# Minibinder variants against an AraC family transcriptional regulator

The target was an AraC family transcriptional regulator from Edwardsiella tarda, possibly a single domain of it.

Target sequence: MVGLSRRTLSRRFVQETGMHVTAWRQRRRLLHALPLLAQGDAVTAVALQLGYANISAFITRFRQQFGLTPGQYRQQG

Starting binder sequence: SQAEDLKGMEALSDKTVAQALDVARKVGEDDTKETVRALRKQAKQIKKDFKEKSAGAKSLAAKMLAGMLVEFINMIIRFLKELEDES

Predicted complex (target, then binder):
Amino acid sequence: MVGLSRRTLSRRFVQETGMHVTAWRQRRRLLHALPLLAQGDAVTAVALQLGYANISAFITRFRQQFGLTPGQYRQQG
Amino acid sequence: SQAEDLKGMEALSDKTVAQALDVARKVGEDDTKETVRALRKQAKQIKKDFKEKSAGAKSLAAKMLAGMLVEFINMIIRFLKELEDES
Repeated sequence: MVGLSRRTLSRRFVQETGMHVTAWRQRRRLLHALPLLAQGDAVTAVALQLGYANISAFITRFRQQFGLTPGQYRQQG
Repeated sequence: SQAEDLKGMEALSDKTVAQALDVARKVGEDDTKETVRALRKQAKQIKKDFKEKSAGAKSLAAKMLAGMLVEFINMIIRFLKELEDES
């Protein structure tokens, strides 16, 4: 059947909700960078404080979520 | 202050996420049309209550967190409508 059964859809709903919560928590953690950068903290210090393994990962994730680099954001603030 | 505004929004959002997860759990236990319809109404109320309580967010981070949570609740409401519409 091309369409999905009600039970299959309900199982996917529960699974999708769990995956979205995980993604949401990761995006939420990154939001805490904004006040730290606004107060002038060094990009490397912010990355470490938020638990990123390395600064490159932090910069990539920050740019993906906010559309500019942490350094660019800190300069505006 | 920006950090405190975000912290307050985070506490509110944690309560709202717990409510949303409870809706998902209940669908997993009972996915009849009547239950799904009731749960969709509940999810809409959760969204309304959150939007009212989060309306005072001032910092960019707090506003973004609120918007992300509204989008999450909207996804839940959309899935419930799809499930309700299945014959």

All structures and binding outcomes described here were predicted by computation, and none was measured.

## Contacts around target R6, V21 and L31

With L to I at position 83, the binder likely ranked above the starting design. In binder helix 3, L83 had rested against target L9 and S10 and made a backbone hydrogen bond to R6. I83 gave up S10 and that bond but reached target F13 while keeping L9, suggesting that its β-branched shape suited this hydrophobic patch. The mutant became the current lead.

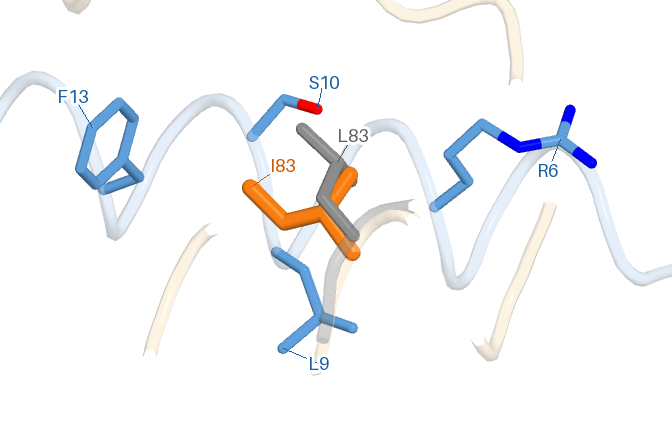
L to I at binder position 83, with the old side chain in gray, the new one in orange and target R6, L9, S10 and F13 in blue. Dashes in these pictures mark polar contacts in a single prediction; the description keeps to bonds found in a majority of the models.

In essence, L to S at position 21 left predicted binding where it was. Binder L21, in helix 1, had packed against target V21, which the small, polar serine only grazed. Elsewhere, binder L69 met target W24 and binder E86 met target R6. Either the leucine contact mattered little or these gains offset its loss. The lead was unchanged.

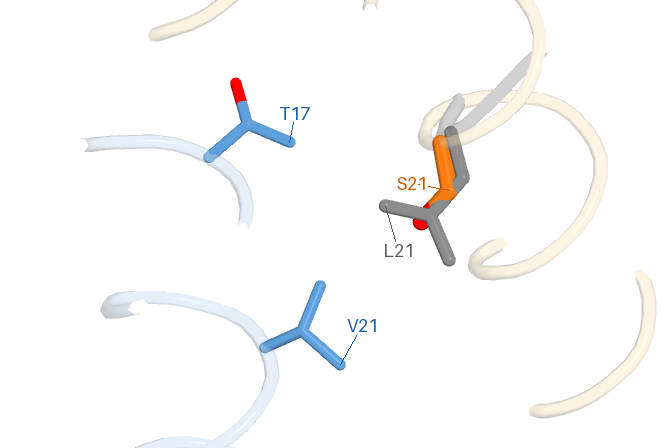
L to S at binder position 21, with target T17 and V21.

When S to F at position 87 was modeled, the complex was destabilized relative to the current lead. The binder's terminal serine had scarcely reached target R6, whereas phenylalanine lay against it. The added contact did not explain the decline, and the mutation was dropped.

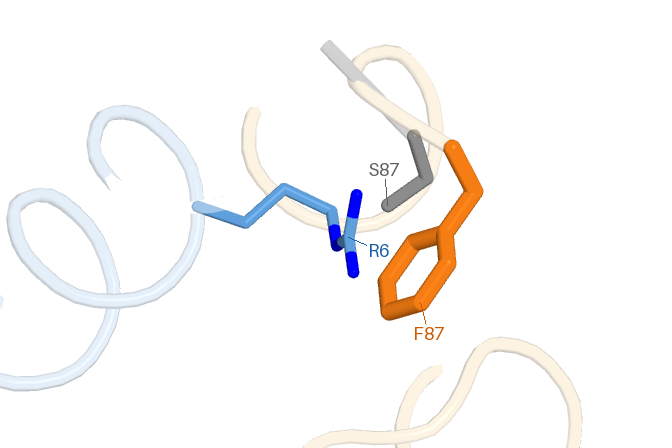
S to F at binder position 87, beside target R6.

Combining V to W at position 17 with L to F at position 60 was a predicted loss for binding. In helix 1, binder W17 contacted target V21 and W24, as valine had. In helix 3, binder F60 kept target L34 but exchanged Y73 for F66. Binder E71 lost its salt bridge to target R27, and binder F72 left target V21. The added bulk may have disturbed neighboring contacts, although neither mutation could be blamed alone. Both were discarded.

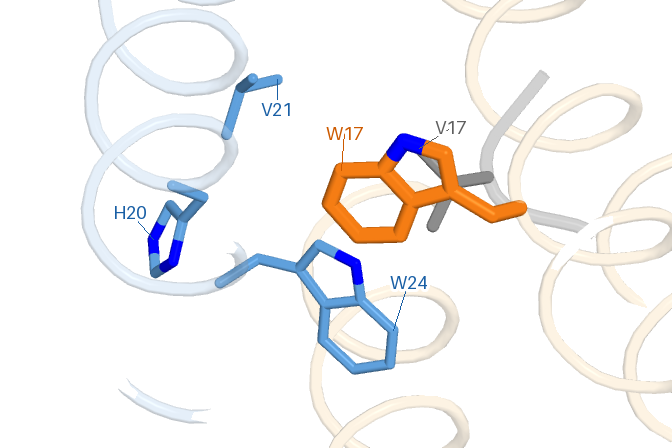
V to W at binder position 17, with target H20, V21 and W24.

With E to F at position 86, the binder likely ranked alongside the current lead, which was retained. In the binder's terminal loop, E86 had contacted only target L9. F86 spread across target L4, S5, R6 and L9 and made a backbone hydrogen bond to R6. Binder K33 also came close to that arginine, and repulsion between the positive charges may have canceled any benefit.

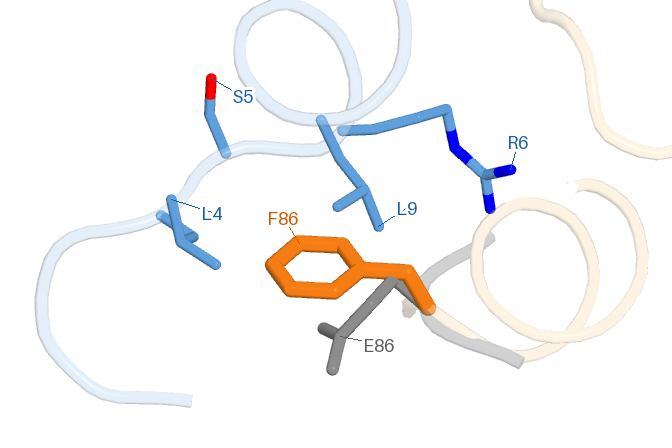
E to F at binder position 86, with target L4, S5, R6 and L9.

M to F at position 64 moved predicted binding essentially nowhere and was not kept. Both side chains extended from helix 3 onto target L31 and F66, so this patch appeared to accept either a flexible or an aromatic hydrophobic group. New contacts of binder E82 with target L9 and binder E86 with target R6 brought no evident advantage.

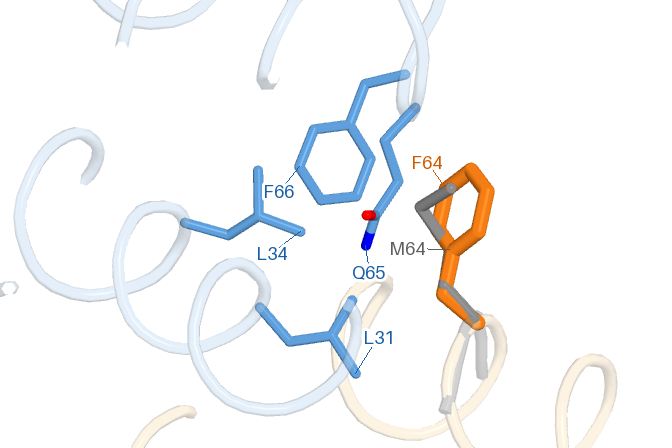
M to F at binder position 64, with target L31, L34, Q65 and F66.

When V to I at position 17 and S to D at position 87 were modeled together, the stability of the complex was about the same. Binder I17 preserved the contacts with target V21 and W24, as might be expected of a conservative change. Binder D87, like serine, only brushed target R6 and formed no salt bridge. Binder L69 gained contact with target W24 and binder E86 with target R6, while binder K33 approached the like charge of R6. Neither mutation was carried forward.

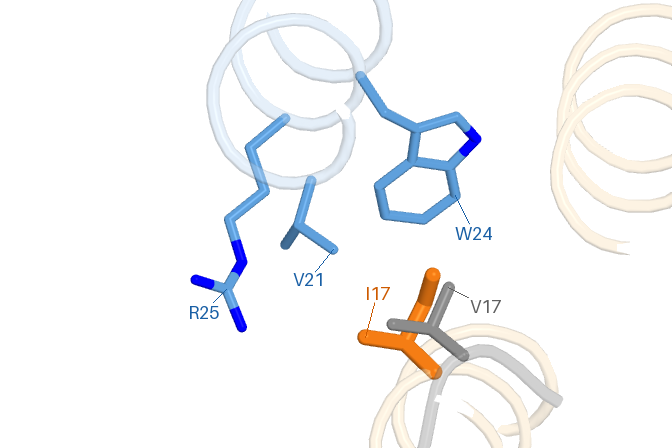
V to I at binder position 17, with target V21, W24 and R25.

## The surfaces around target F13, W24 and H32

The pairing of F to R at position 79 with E to A at position 86 was a predicted gain for binding. Binder F79, in helix 3, had lain across target L9, R12, F13 and E16. Arginine kept F13 and formed a salt bridge with E16, a plausible match for a site where an acid borders a hydrophobic ring. Binder A86 shifted from target L9 to R6, adding a backbone hydrogen bond. Binder I83 picked up target S10 and its own backbone bond to R6, although the bridge from binder E71 to target R27 was lost. The two contributions were not separated, and both mutations entered the current lead.

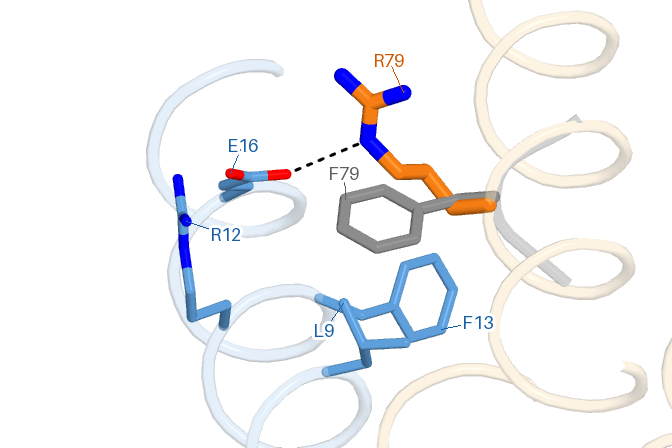
F to R at binder position 79, with target L9, R12, F13 and E16.

With A to V at position 24 and L to E at position 69, the binder likely ranked above the current lead. In helix 1, binder V24 added target V14 to alanine's contacts with F13 and T17, perhaps filling spare room. In helix 3, binder E69 settled against target W24, which leucine had only skimmed. Binder M68 gained a backbone hydrogen bond to target W24 and contact with R28. Binder S13 traded target W24 for a hydrogen bond to R28, and binder V17 left target V21. Either mutation could have been responsible, and the double mutant became the lead.

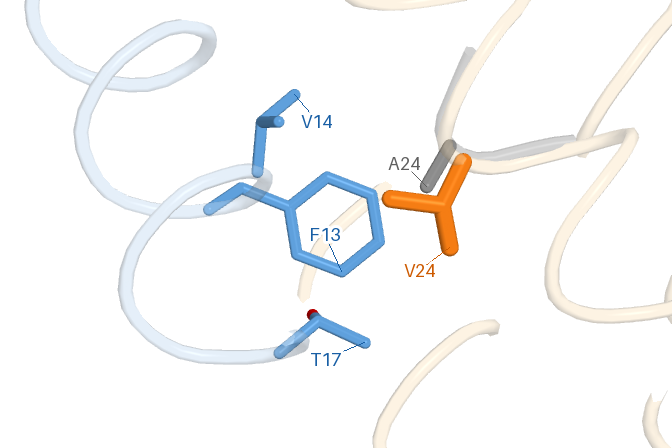
A to V at binder position 24, with target F13, V14 and T17.

Taken together, L to Y at position 6 and E to K at position 84 pushed predicted binding in neither direction. Binder Y6, in helix 1, retained target L31, H32 and P35 and hydrogen-bonded to the backbone of R28. However, binder E10 lost its packing and salt bridge with target R28 and its hydrogen bond to H32. In helix 3, binder K84 lacked the backbone bond that E84 had made to target R6. Gains and losses may have balanced, and the lead stood.

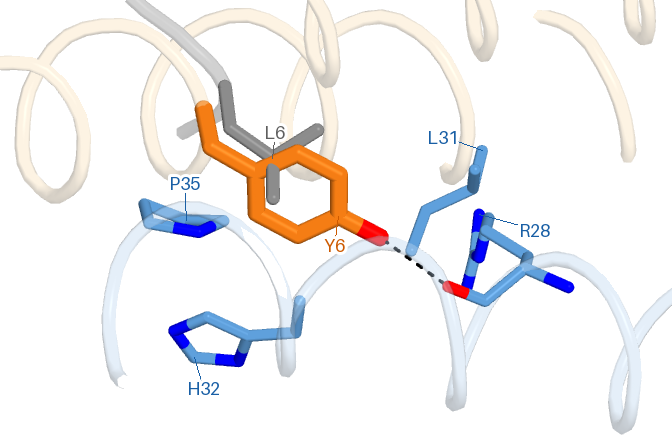
L to Y at binder position 6, with target R28, L31, H32 and P35.

When L to F at position 21 and L to F at position 60 were modeled, the complex was destabilized, and the pair was rejected. Binder F21 remained on target V21, while binder F60 pressed on target L34, where leucine had only lightly met L34 and Y73. Binder Q2 gained target P35, and binder D31 lost its packing against target R6. These shifts offered no clear explanation. F60 had now appeared in two unfavorable mutants, which made it suspect without isolating its effect.

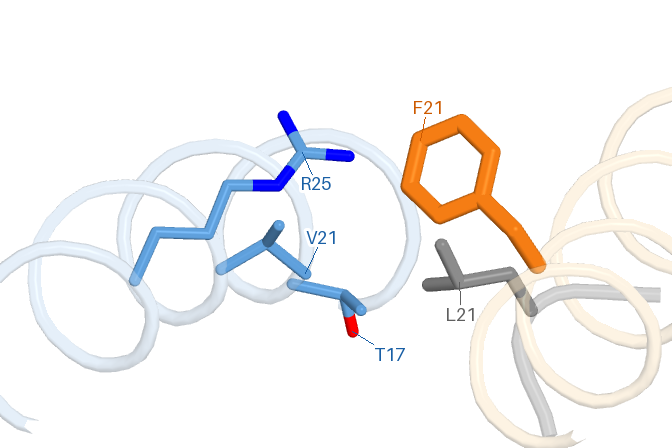
L to F at binder position 21, with target T17, V21 and R25.

V to H at position 24 was a large loss for predicted binding. Histidine kept valine's contacts with target F13, V14 and T17 and even hydrogen-bonded to the V14 backbone, while binder L21 lost target V21. The larger, polar ring probably fitted poorly in a site that had accommodated alanine and valine, and the new bond may not have repaid the cost of shedding water. Valine was retained.

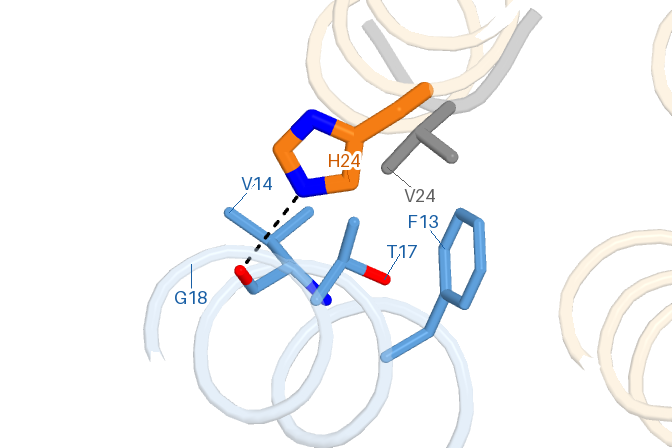
V to H at binder position 24, with target F13, V14, T17 and G18.

With A to Y at position 61 and M to V at position 68, both in helix 3, the binder likely ranked far below the current lead. Binder Y61 extended beyond target L34 to L31, H32 and P35, hydrogen-bonding to H32. Binder M68 had spanned target W24, R27, R28 and L31, with a backbone bond to W24, but valine reached only R27. Binder L6 also lost target L31, binder E10 its bridge to target R28, and binder D31 its packing on target R6. A gap left by valine, crowding by tyrosine or both could have been the cause, and neither was kept.

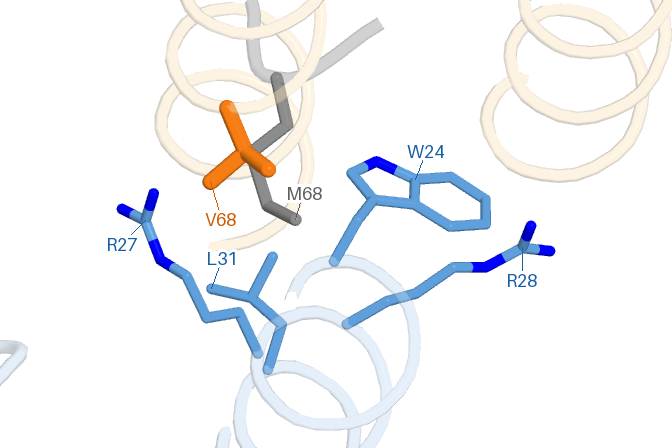
M to V at binder position 68, with target W24, R27, R28 and L31.

## Polar contacts near target R28 and the interface edges

In effect, D to E at position 14 did not shift predicted binding, and the lead kept aspartate. The longer acid, in helix 1, maintained the salt bridge to target R28, packed against it and also bridged to R25. Possibly offsetting this, binder L65, F72 and M75 lost contact with target W24, T17 and H20, respectively.

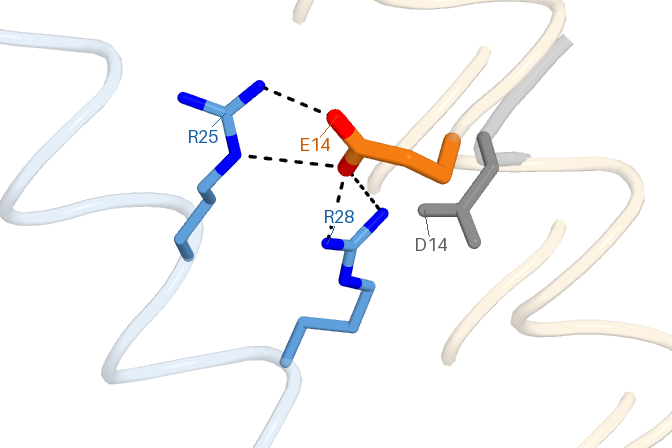
D to E at binder position 14, with target R25 and R28.

When D to N at position 14 and I to R at position 76 were modeled, the complex was about as stable as with the current lead. Binder N14 replaced the salt bridge to target R28 with a hydrogen bond. In helix 3, binder R76 kept target F13 and added hydrogen bonds to T17 and H20, while binder F72 lost target T17 and binder K33 neared target R6. The charge at position 14 was perhaps dispensable, unless the arginine compensated for its removal. The pair was not adopted.

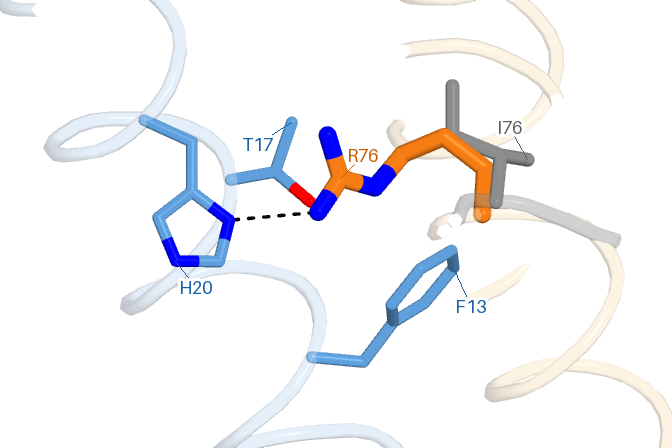
I to R at binder position 76, with target F13, T17 and H20.

E to I at position 10 together with E to D at position 69 was a large predicted loss for binding. Binder E10, in helix 1, had formed a salt bridge with target R28 and a hydrogen bond with H32, whereas isoleucine merely leaned on H32. The shorter binder D69 hydrogen-bonded to target W24 instead of packing against it. Binder S13 lost its bond to target R28, and binder L6 and V27 lost target L31 and S10, respectively. Disruption of the polar network around R28 was a plausible cause, though D69 may have contributed. Both mutations were dropped.

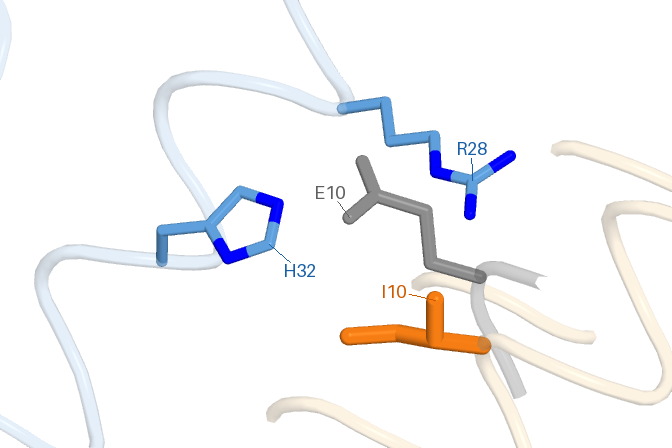
E to I at binder position 10, with target R28 and H32.

With Q to A at position 2 and S to D at position 87, the binder likely ranked level with the current lead and did not replace it. Binder Q2, early in helix 1, had grazed target P35 and A38, and alanine grazed only P35. Binder D87 stayed marginal, near target S5 and R6. Both sites seemed too loosely engaged for these changes to matter.

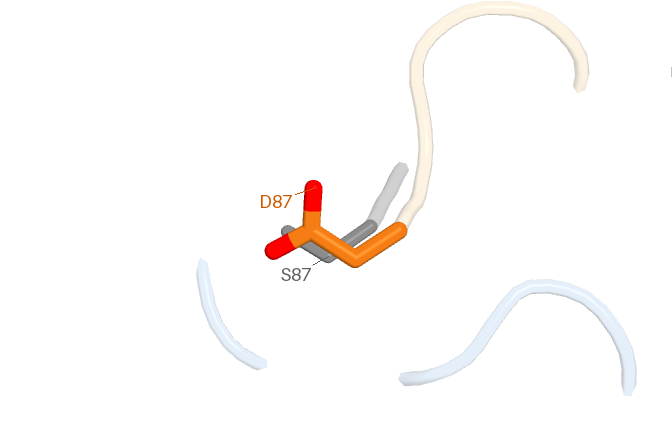
S to D at binder position 87, with no target residue close enough to be drawn.

## The interface as a whole

The best design carried A to V at position 24, L to E at position 69, F to R at position 79, L to I at position 83 and E to A at position 86. Its predicted binding was far better than that of the starting design, and its interface was modeled with confidence.

Final binder sequence: SQAEDLKGMEALSDKTVAQALDVVRKVGEDDTKETVRALRKQAKQIKKDFKEKSAGAKSLAAKMLAGMEVEFINMIIRRLKEIEDAS

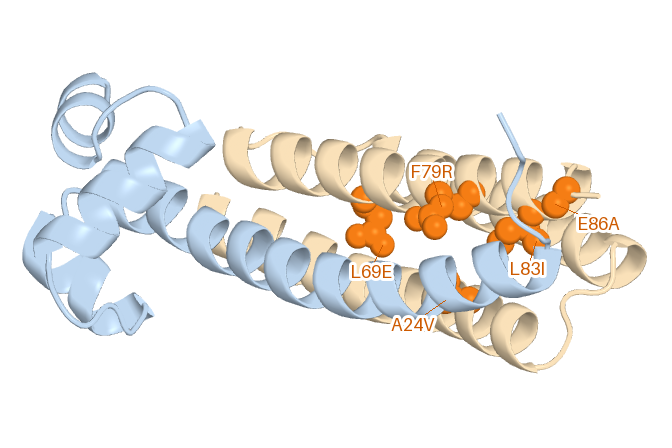
The final complex, with the target in pale blue, the binder in pale orange and side chains that differ from the start as orange spheres.

The predictions favored hydrophobic coverage of the target's F13 patch by binder V24, V27, I76, L80 and I83. Single mutations supported a compact, nonpolar side chain at position 24 and isoleucine over leucine at position 83. Paired mutations supported binder R79, bridging to target E16, with a small residue at position 86, and binder E69 against target W24.

Around target W24 and L31, the favored design placed hydrophobic side chains at binder positions 6, 17, 64 and 65 and a long, flexible methionine at 68, with alanine nearby at 61. Target R28 was met by binder E10, which also bonded to target H32, and by polar or acidic residues at binder positions 13 and 14.

The predictions disfavored histidine at binder position 24 and phenylalanine at 87. On the weaker evidence of double mutants, they also argued against large aromatics at 17, 60 and 61, shorter side chains at 68 and 69, and a hydrophobic residue at 10. Overall, they favored side chains that fitted the available space and preserved neighboring interactions over those that simply touched more of the target.